Engineer: This site on a Caenorhabditis TGF-beta family profile domain-containing protein mixes oily side chains with charges and exposed backbone, spread over helices, strands and loops. A binder has to cover the greasy parts without leaving buried polar groups unpaired.

The target is: MSLLTSASIERQKRQVLRTLNLDSRPPRLRQTPQIPYSLRSTTKEHDFNDGVLETMLVEPRSQSWSCVTPEAIVSDCFEYSLKSVNHQIISASFSIGSSSTNFSVIVYEVDDLFGEVRYVDRFEVKEYLENHRFDMSKMFQEWMKTRFQIKMIKIEILNSHSTDVLELHDYLSSPPHFEITVFQPNTVTQNDCDGCCLLPFYTNFTEIGWADWILSPPGFWSNHCAGSCDKFSDDTWNFLRSLKIPNIPEPGCAPNYFGSVDMVVALSSRDIRKTRVHGLRALSCSCA

The starting 64-residue minibinder is: MSEKDKELLKAYEETFELVVRLSAIAYKSGDYDDIDKLAAAGRFLRRIYRRAVKKGLMEDNVNN

Backbone model:
């Protein structure tokens, strides 16, 4: 129990440092600075009576940019799993990073049996930007009605200024993902789960020795996943073992979606900034 | 043998090599993120395998 909690805290520390491009915590200041007025919270952040709004990232499940259905291989295609998303969805954005300018992105939904495409939307990318966000809330809410089915998206690029064969890797800097806004209640309980459960855990910056430079918040509900995966049968792990691939893990209970924490950090007496650190708050658990 | 069939078998070989590399990484780290990447690649490999078997390009030596 405590070994898992220690490992979670060390992961959280690494994530904070990575977000700030630091190898280690900043040197201790002579005095802990006050939070500048421009960075202090407003009352609207305290108006949520029974929960908060969180951003979850839903990333594609495959490192290849293709989908395989029983009847086809679909190129420029990305798979998404929603089966662990149990939250009330407020909105959803389709996010892409561009490696080029002045092109159109056509989005298709792909049938998971036949690989046939259905037009969803068209977006215009005019500038070189690391993160373009396009509203896809309606489609995502329809997806939630069948969230146990794998979702597949195909992307087509149109560029009227190019006569070359268009390669998706020349236009997108990374696989596209969804940024969804969910409502996260303030309380988390174990008694409604079977096996692998999300449990409450509070990370206190004073207790981990970081309260002198993380000025806000004083702590946060990081949570953790614990429980049994004994009833979990994974055809993929069994398949890989049958191919005699070594070191295939046993199923383990682990977080699969994370929320973020907004922090005010003092990197020095002259460098106090507000930053959003993703990957800190466990929002759901799965066996895998 | 068609060009689609050759592409399927090539995808199998490349994905198999990826899965082997990811298994070694996940074993050494024990990190959730590495294990999740291995699982995703494994699912893709299994789908390719099953399609190749359905098309008669590979023998079914696996019952999953």
């Amino acid at each position: 129990m405590s070994l898992l909690t220690s490992a979670s805290i060390e992961r959280q520390k690494r994530q904070v440092l990575r977000t700030l491009n630091l190898d280690s915590r900043p040197p201790r200041l002579r005095q802990t600075p006050q939070i500048p007025y421009s960075l202090r919270s407003t009352t609207k952040e305290h108006d949520f009576n029974d929960g908060v709004l969180e951003t979850m990232l839903v990333e594609p499940r495959s490192q290849s940019w293709s989908c395989v259905t029983p009847e086809a291989i679909v190129s420029d295609c990305f798979e998404y799993s929603l089966k662990s998303v149990n939250h009330q969805i407020i909105s959803a954005s389709f996010s892409i990073g561009s490696s080029s300018t002045n092109f159109s992105v056509i989005v298709y939904e792909v049938d998971d049996l036949f690989g046939e495409v259905r037009y969803v939307d068209r977006f215009e990318v005019k500038e070189y930007l690391e993160n373009h966000r396009f509203d896809m809330s309606k489609m995502f809410q329809e997806w939630m009605k069948t969230r146990f089915q794998i979702k597949m998206i195909k992307i087509e690029i149109l560029n009227s200024h190019s006569t070359d064969v268009l390669e998706l890797h020349d236009y997108l800097s990374s696989p596209p993902h969804f940024e969804i806004t969910v409502f996260q209640p303030n309380t988390v309980t174990q008694n409604d789960c079977d096996g692998c459960c999300l449990l409450p855990f509070y990370t206190n910056f004073t207790e981990i020795g970081w309260a002198d430079w993380i000025l806000s918040p004083p702590g946060f509900w990081s949570n953790h996943c614990a429980g049994s995966c004994d009833k979990f049968s994974d055809d993929t792990w069994n398949f890989l073992r049958s191919l005699k691939i070594p070191n295939i893990p046993e199923p383990g209970c682990a977080p699969n979606y994370f929320g973020s924490v907004d922090m005010v950090v003092a990197l020095s007496s002259r460098d106090i900034r507000k930053t959003r650190v993703h990957g800190l708050r466990a929002l759901s658990c799965s066996c895998a | 043998m068609s060009e689609k069939d050759k592409e399927l078998l090539k995808a199998y070989e490349e994905t198999f090599e990826l899965v082997v590399r990811l298994s070694a990484i996940a074993y050494k780290s024990g990190d959730y993120d590495d294990i999740d990447k291995l699982a995703a690649a494994g699912r893709f490999l299994r789908r390719i395998y099953r399609r190749a078997v359905k098309k008669g390009l590979m023998e079914d030596n696996v019952n999953n």

Analyst: The structures and effects here are all computed predictions, not measurements. The binder's first helix lies against the target around L243 and I245. Its second helix covers target W237, F239 and P249 and reaches R61 and V68. Each mutant is compared with the baseline, the best design so far.

Engineer: How would A40→K in the binder change the interaction?

Analyst: It likely wouldn't change the predicted binding, so the baseline stays. Alanine and lysine at this second-helix position both rest against target R61. Binder F44 gains contact with target S62, while binder R47 comes near the like charge of R61, and these effects may offset each other.

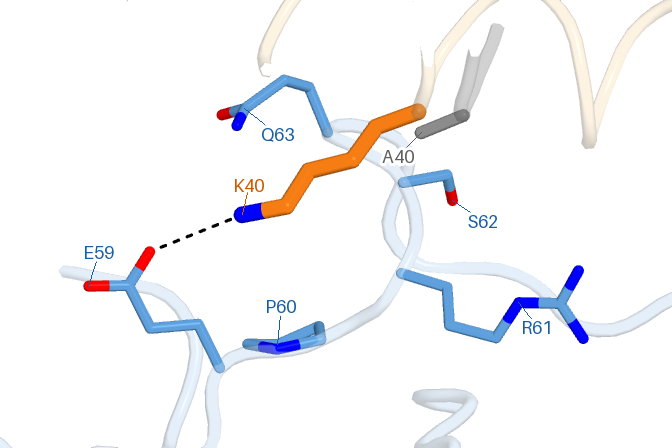
A40→K near target R61 and S62, with the old side chain gray, the new one orange and target residues blue. Throughout, dashed lines are the polar contacts of just the one model drawn; the text follows the consensus of the predictions, so the two can differ.

Engineer: Is the I35→V mutant worse at binding than the baseline?

Analyst: Yes, it is predicted to be far worse. Binder I35, on the second helix, nestles against target W237 and P249, and with valine no reliable complex emerges. Valine is just one carbon smaller, which suggests this hydrophobic contact needs isoleucine's reach.

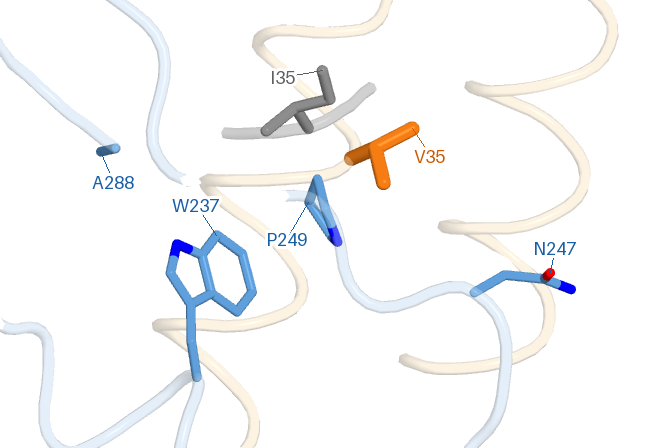
I35→V laid onto the baseline pose, near target W237 and P249.

Engineer: Would you expect V19→A with R43→M to help the binder engage?

Analyst: No, the pair is expected to hinder engagement greatly. Binder V19 touches target L240 and I245, while binder R43 lies on target T236, close to R61. The mutant cannot be placed with confidence. Lost packing may outweigh any relief of charge repulsion, but neither swap can be singled out.

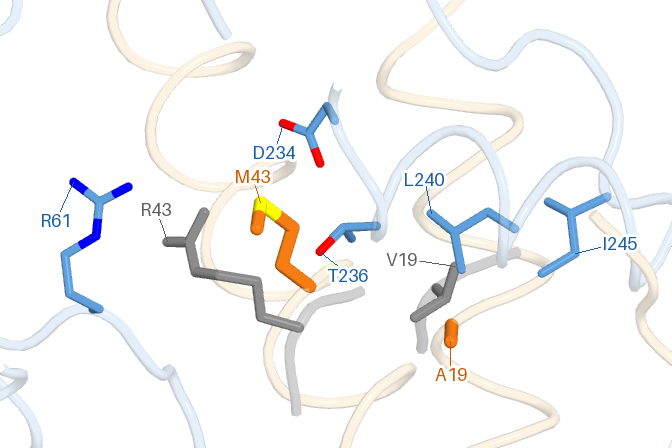
V19→A and R43→M laid onto the baseline pose, near target R61, T236, L240 and I245.

Engineer: What would Y27→R with R51→E do to the interaction?

Analyst: Predicted binding stays about the same, and neither is kept. In the first helix, R27 retains tyrosine's contact with target N247 and adds a hydrogen bond to the I248 backbone. Binder R51 only grazes target P70 and E71, and glutamate finds no steady partner. Binder V19 loses its packing and S23 its bond to target P246, perhaps cancelling the gain.

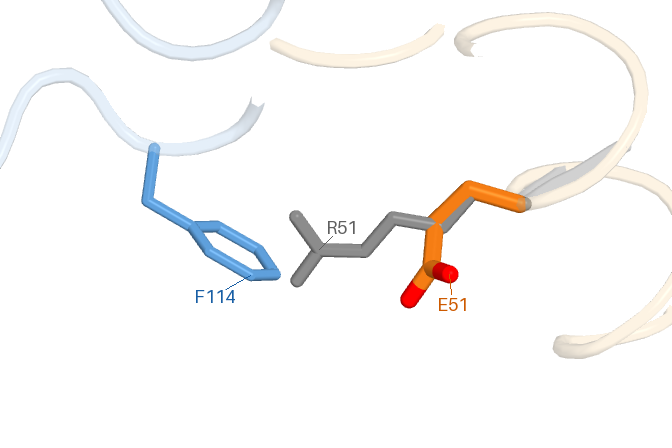
R51→E near target F114, with the old binder laid onto the new pose.

Engineer: Does the mutant with L45→I and R47→Q bind worse than the baseline?

Analyst: Yes, far worse in the prediction. In the second helix, L45 rests on target F239, while R47 only brushes target V68 and M152. The mutant has no dependable pose. The firmer contact makes position 45 the likelier cause, though this pair alone cannot establish that.

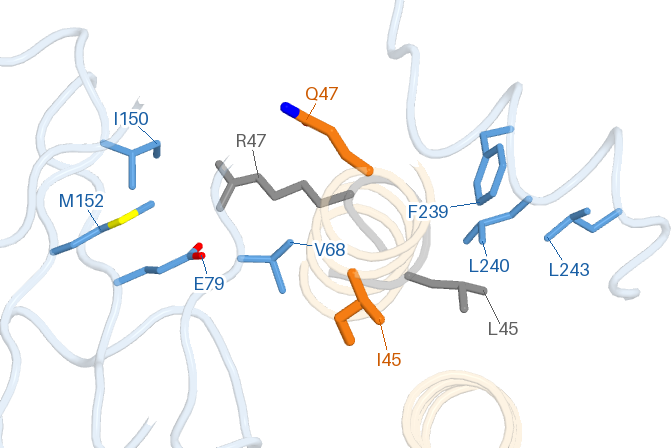
L45→I and R47→Q laid onto the baseline pose, near target V68, M152 and F239.

Engineer: Should L8→F with F16→L help engagement?

Analyst: No, modelled engagement falls sharply, leaving no trustworthy arrangement. Both sit in the first helix, where L8 has no steady target contact and F16 covers target L243 and I245. Losing the broad ring over those side chains is a plausible cause, but the added bulk at position 8 may also matter.

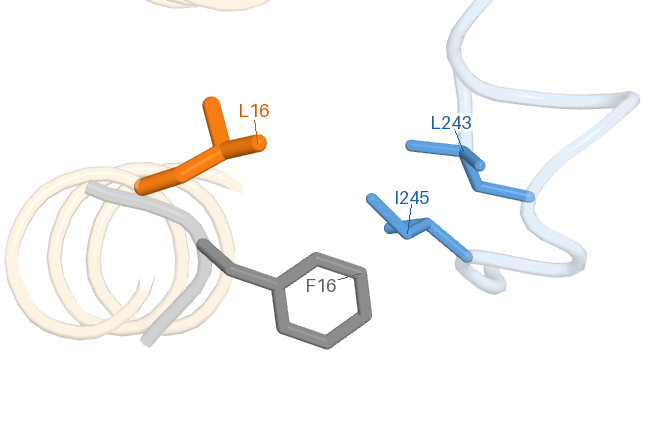
F16→L laid onto the baseline pose, near target L243 and I245.

Engineer: How would K37→A with L38→A alter binding?

Analyst: The prediction hardly moves, so the baseline stands. Binder K37 gives up a glancing contact with target Q63. Binder L38 sits against target W237 and P249, whereas alanine only skims W237. Binder I35 also loses W237 and S23 its backbone bond, while R43 gains contact with target R61. The contacts don't explain why these losses cost so little.

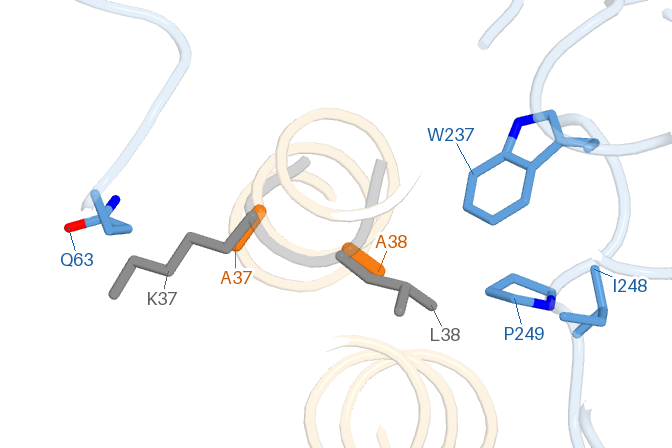
K37→A and L38→A near target Q63, W237 and P249.

Engineer: Is L45→V worse than the baseline?

Analyst: Yes, computed binding is far worse, with no convincing pose. Valine is shorter than leucine and branches next to the backbone, so it may both fall short of target F239 and suit the binder's helix less well.

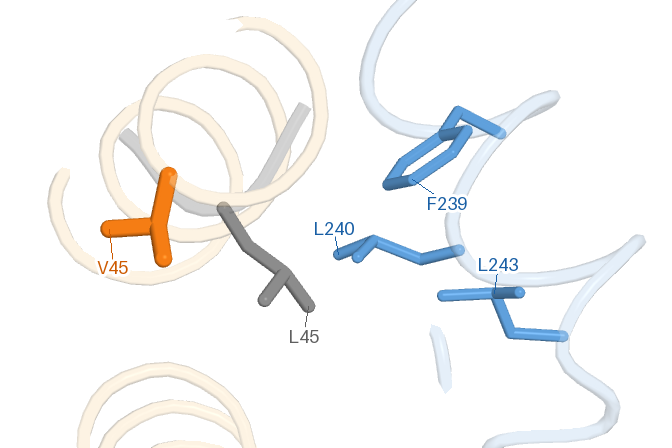
L45→V laid onto the baseline pose, near target F239, L240 and L243.

Engineer: Would you expect R51→I to help?

Analyst: Yes, it is predicted to help, and this mutant becomes the baseline. Late in the second helix, arginine scarcely reaches target P70 and E71, while isoleucine settles against P70. A nonpolar side chain probably suits the proline ring better than either arginine or glutamate. The gain comes despite binder V19 losing its packing and S23 its backbone bond.

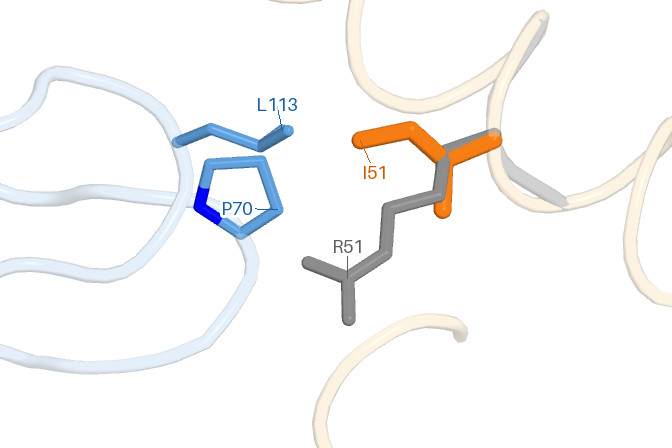
R51→I near target P70 and L113, with the old binder laid onto the new pose.

Engineer: How would A41→F change the interaction?

Analyst: It would weaken it, by the prediction. Binder A41 has no steady target contact, while phenylalanine reaches target Q63 and S64. Binder L8 picks up target I73, and binder V19 and S23 regain L240 and P246. These added contacts don't explain the decline, though an oily ring may be a poor cover for polar residues.

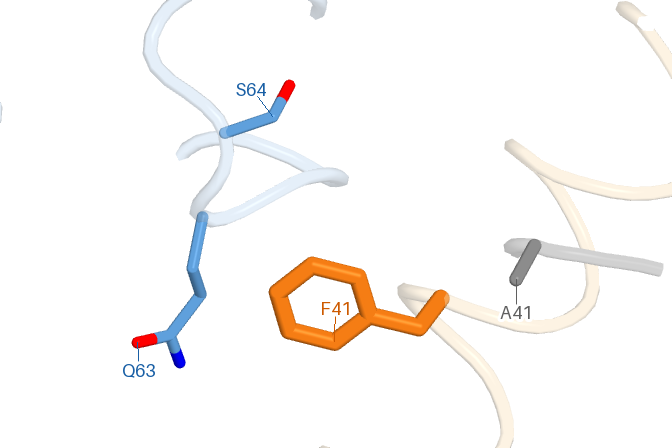
A41→F near target Q63 and S64.

Engineer: Is L45→I alone worse at binding than the baseline?

Analyst: Yes, it is modelled as far worse, and no credible complex remains. This swap could therefore account for the earlier drop with R47→Q. Isoleucine matches leucine in size, but branches early like valine, so shape seems to matter, either against target F239 or within the binder's helix.

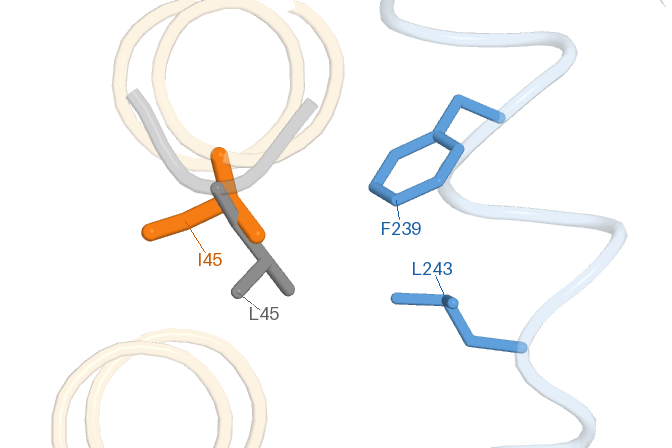
L45→I laid onto the baseline pose, near target F239 and L243.

Engineer: Would A40→S with F44→R help the binder engage?

Analyst: Yes, a large gain is predicted, and both join I51 in the baseline. Binder A40 only grazes target R61 in the preceding design, whereas serine lies against it and hydrogen bonds to its backbone. R44 keeps phenylalanine's contact with target V68 and bonds to both the backbone and side chain of S66. Arginine plausibly fits because its stem packs while its tip donates hydrogen bonds. Binder V19 regains its packing and R47 meets V68, though V20 leaves target I245. The credit belongs to the pair.

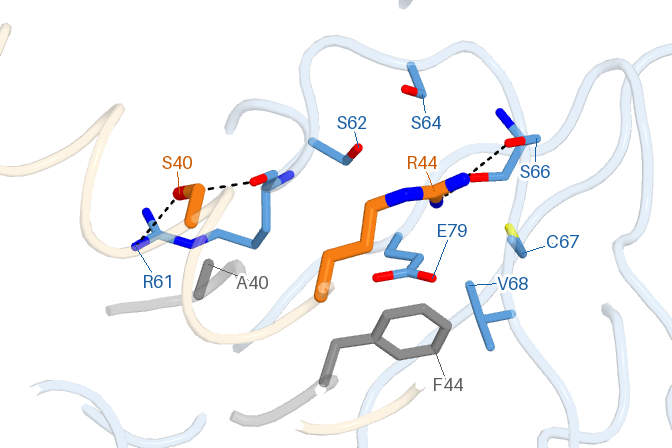
A40→S and F44→R near target R61, S66 and V68.

Engineer: What would S23→Q with I35→L do to binding?

Analyst: They are expected to weaken it. Binder S23 now only skims the target loop from I245 to I248. Glutamine presses against it and bonds to the P246 and N247 backbone. However, L35 keeps target P249 and loses W237. Binder V19 also loses target I245 and binder D31 its salt bridge to R14, while binder A11 gains I73. The new bonds may not repay those losses.

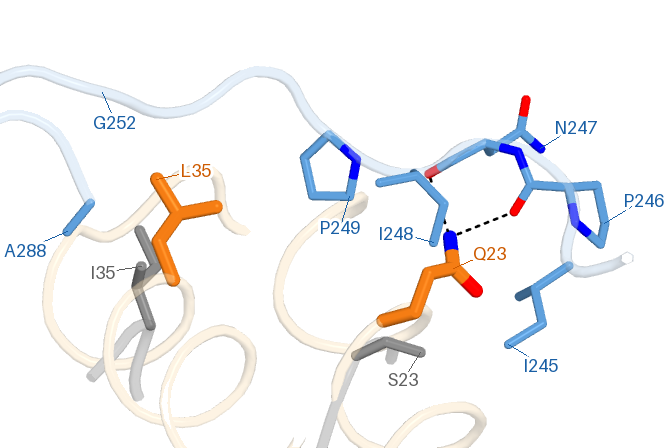
S23→Q and I35→L near target I245, P246, N247, I248 and P249.

Engineer: Is the mutant with L38→N and S40→P worse than the baseline?

Analyst: Yes, predicted binding is far worse. Binder N38 loses target W237 and hardly reaches P249. P40 still touches target R61 but lacks the hydrogen bond, and binder V19 and I35 lose packing too. Since alanine at 38 is tolerated in an earlier pair, lost bulk seems an insufficient reason. Proline may distort the helix, or asparagine may be too polar here.

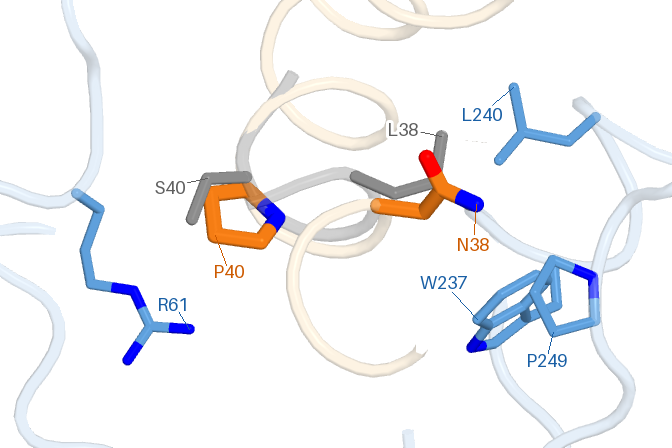
L38→N and S40→P near target R61, W237 and P249.

Engineer: Would you expect S23→L to aid engagement?

Analyst: No, it is predicted to hinder it severely. Serine sits lightly against the target's I245 to I248 loop, and with leucine the binder's placement becomes uncertain. Leucine may crowd that loop without offering the backbone hydrogen bonds that serine or glutamine can.

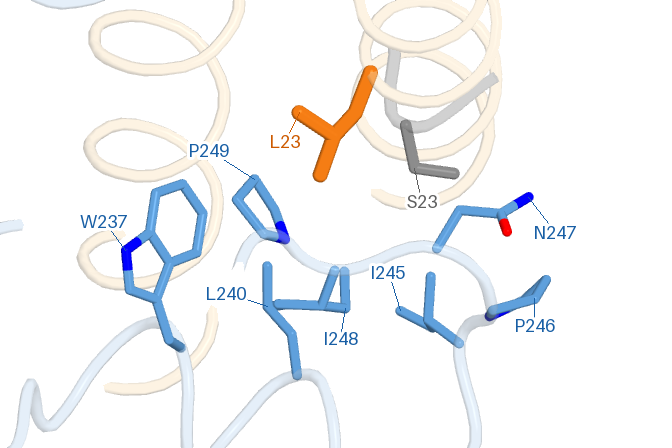
S23→L laid onto the baseline pose, near target I245, P246, N247 and I248.

Engineer: How would D31→G with I48→F change the interaction?

Analyst: The computed interaction weakens greatly. Glycine removes the salt bridge from the binder's connecting loop to target R14 and may loosen that loop. F48 keeps isoleucine's contact with target V68 and adds I73, but binder R44 loses its packing on V68. Either the missing charge or the bulkier ring could be responsible.

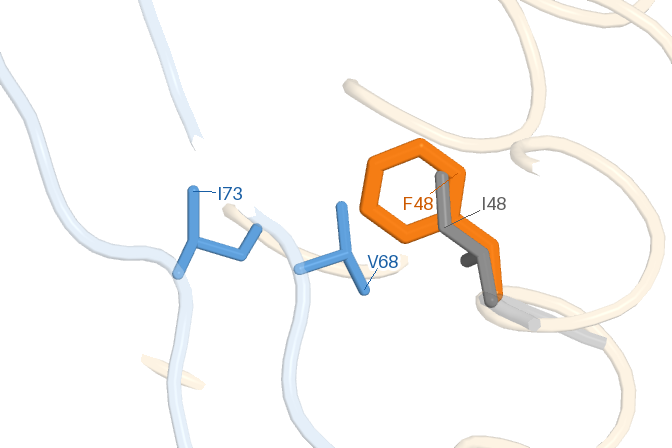
I48→F near target V68 and I73.

Engineer: Does L38→M with S40→K bind worse than the baseline?

Analyst: No, it is predicted to be about equivalent, and the baseline stays. Methionine keeps leucine's contacts with target W237 and P249, while lysine touches target R61 without serine's hydrogen bond. Binder K37 gains a backbone bond to target Q63, and binder V20 and R44 gain packing as V19 and A39 lose theirs. The serine bond thus seems replaceable in this setting.

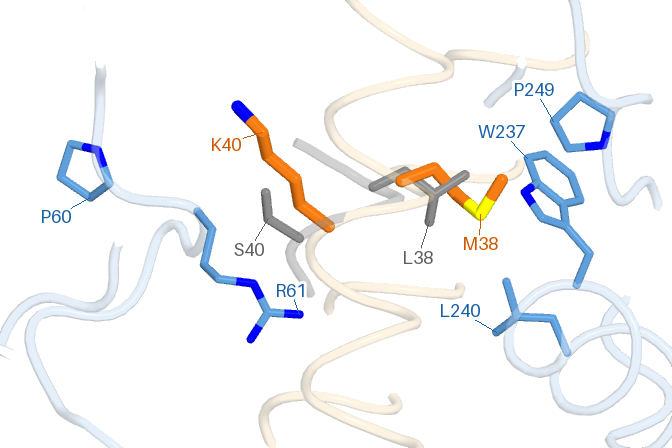
L38→M and S40→K near target R61, W237 and P249.

Engineer: Which design comes out best overall?

Analyst: The one carrying A40→S, F44→R and R51→I, which has a confidently modelled interface and is predicted to bind far better than the start.

Its sequence is: MSEKDKELLKAYEETFELVVRLSAIAYKSGDYDDIDKLASAGRRLRRIYRIAVKKGLMEDNVNN

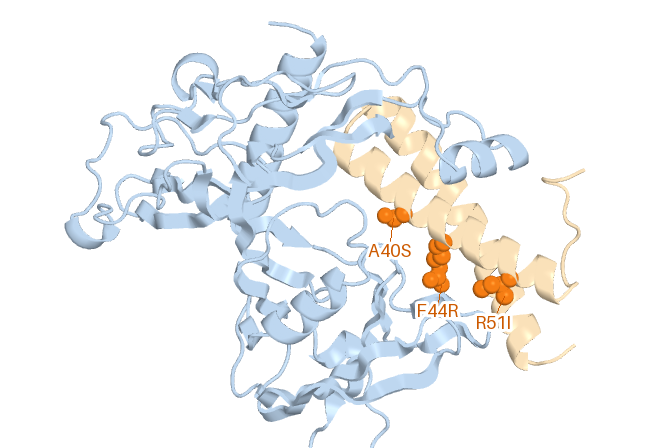
The final complex, with the target pale blue, the binder pale orange and the side chains changed by A40→S, F44→R and R51→I as orange spheres.

Engineer: What does this target want from a binder?

Analyst: The predictions favor closely fitted hydrophobic side chains: binder I35 against target W237 and P249, binder L45 against F239, and binder I51 against P70. Paired swaps suggest, less firmly, keeping binder F16 and V19 by target I245, I48 by target V68, and an acid at 31 facing target R14. Along the target's R61 to V68 stretch, they favor hydrogen bond donors, with serine at binder position 40 and arginine at 44 working as a pair.

There is some latitude, as position 40 accepts lysine and 38 accepts alanine or methionine in the combinations seen. The predictions disfavor valine at 35, valine or isoleucine at 45, bulky oily residues at 23 and 41, and asparagine at 38 combined with proline at 40. Extra contacts alone do not assure better predicted binding.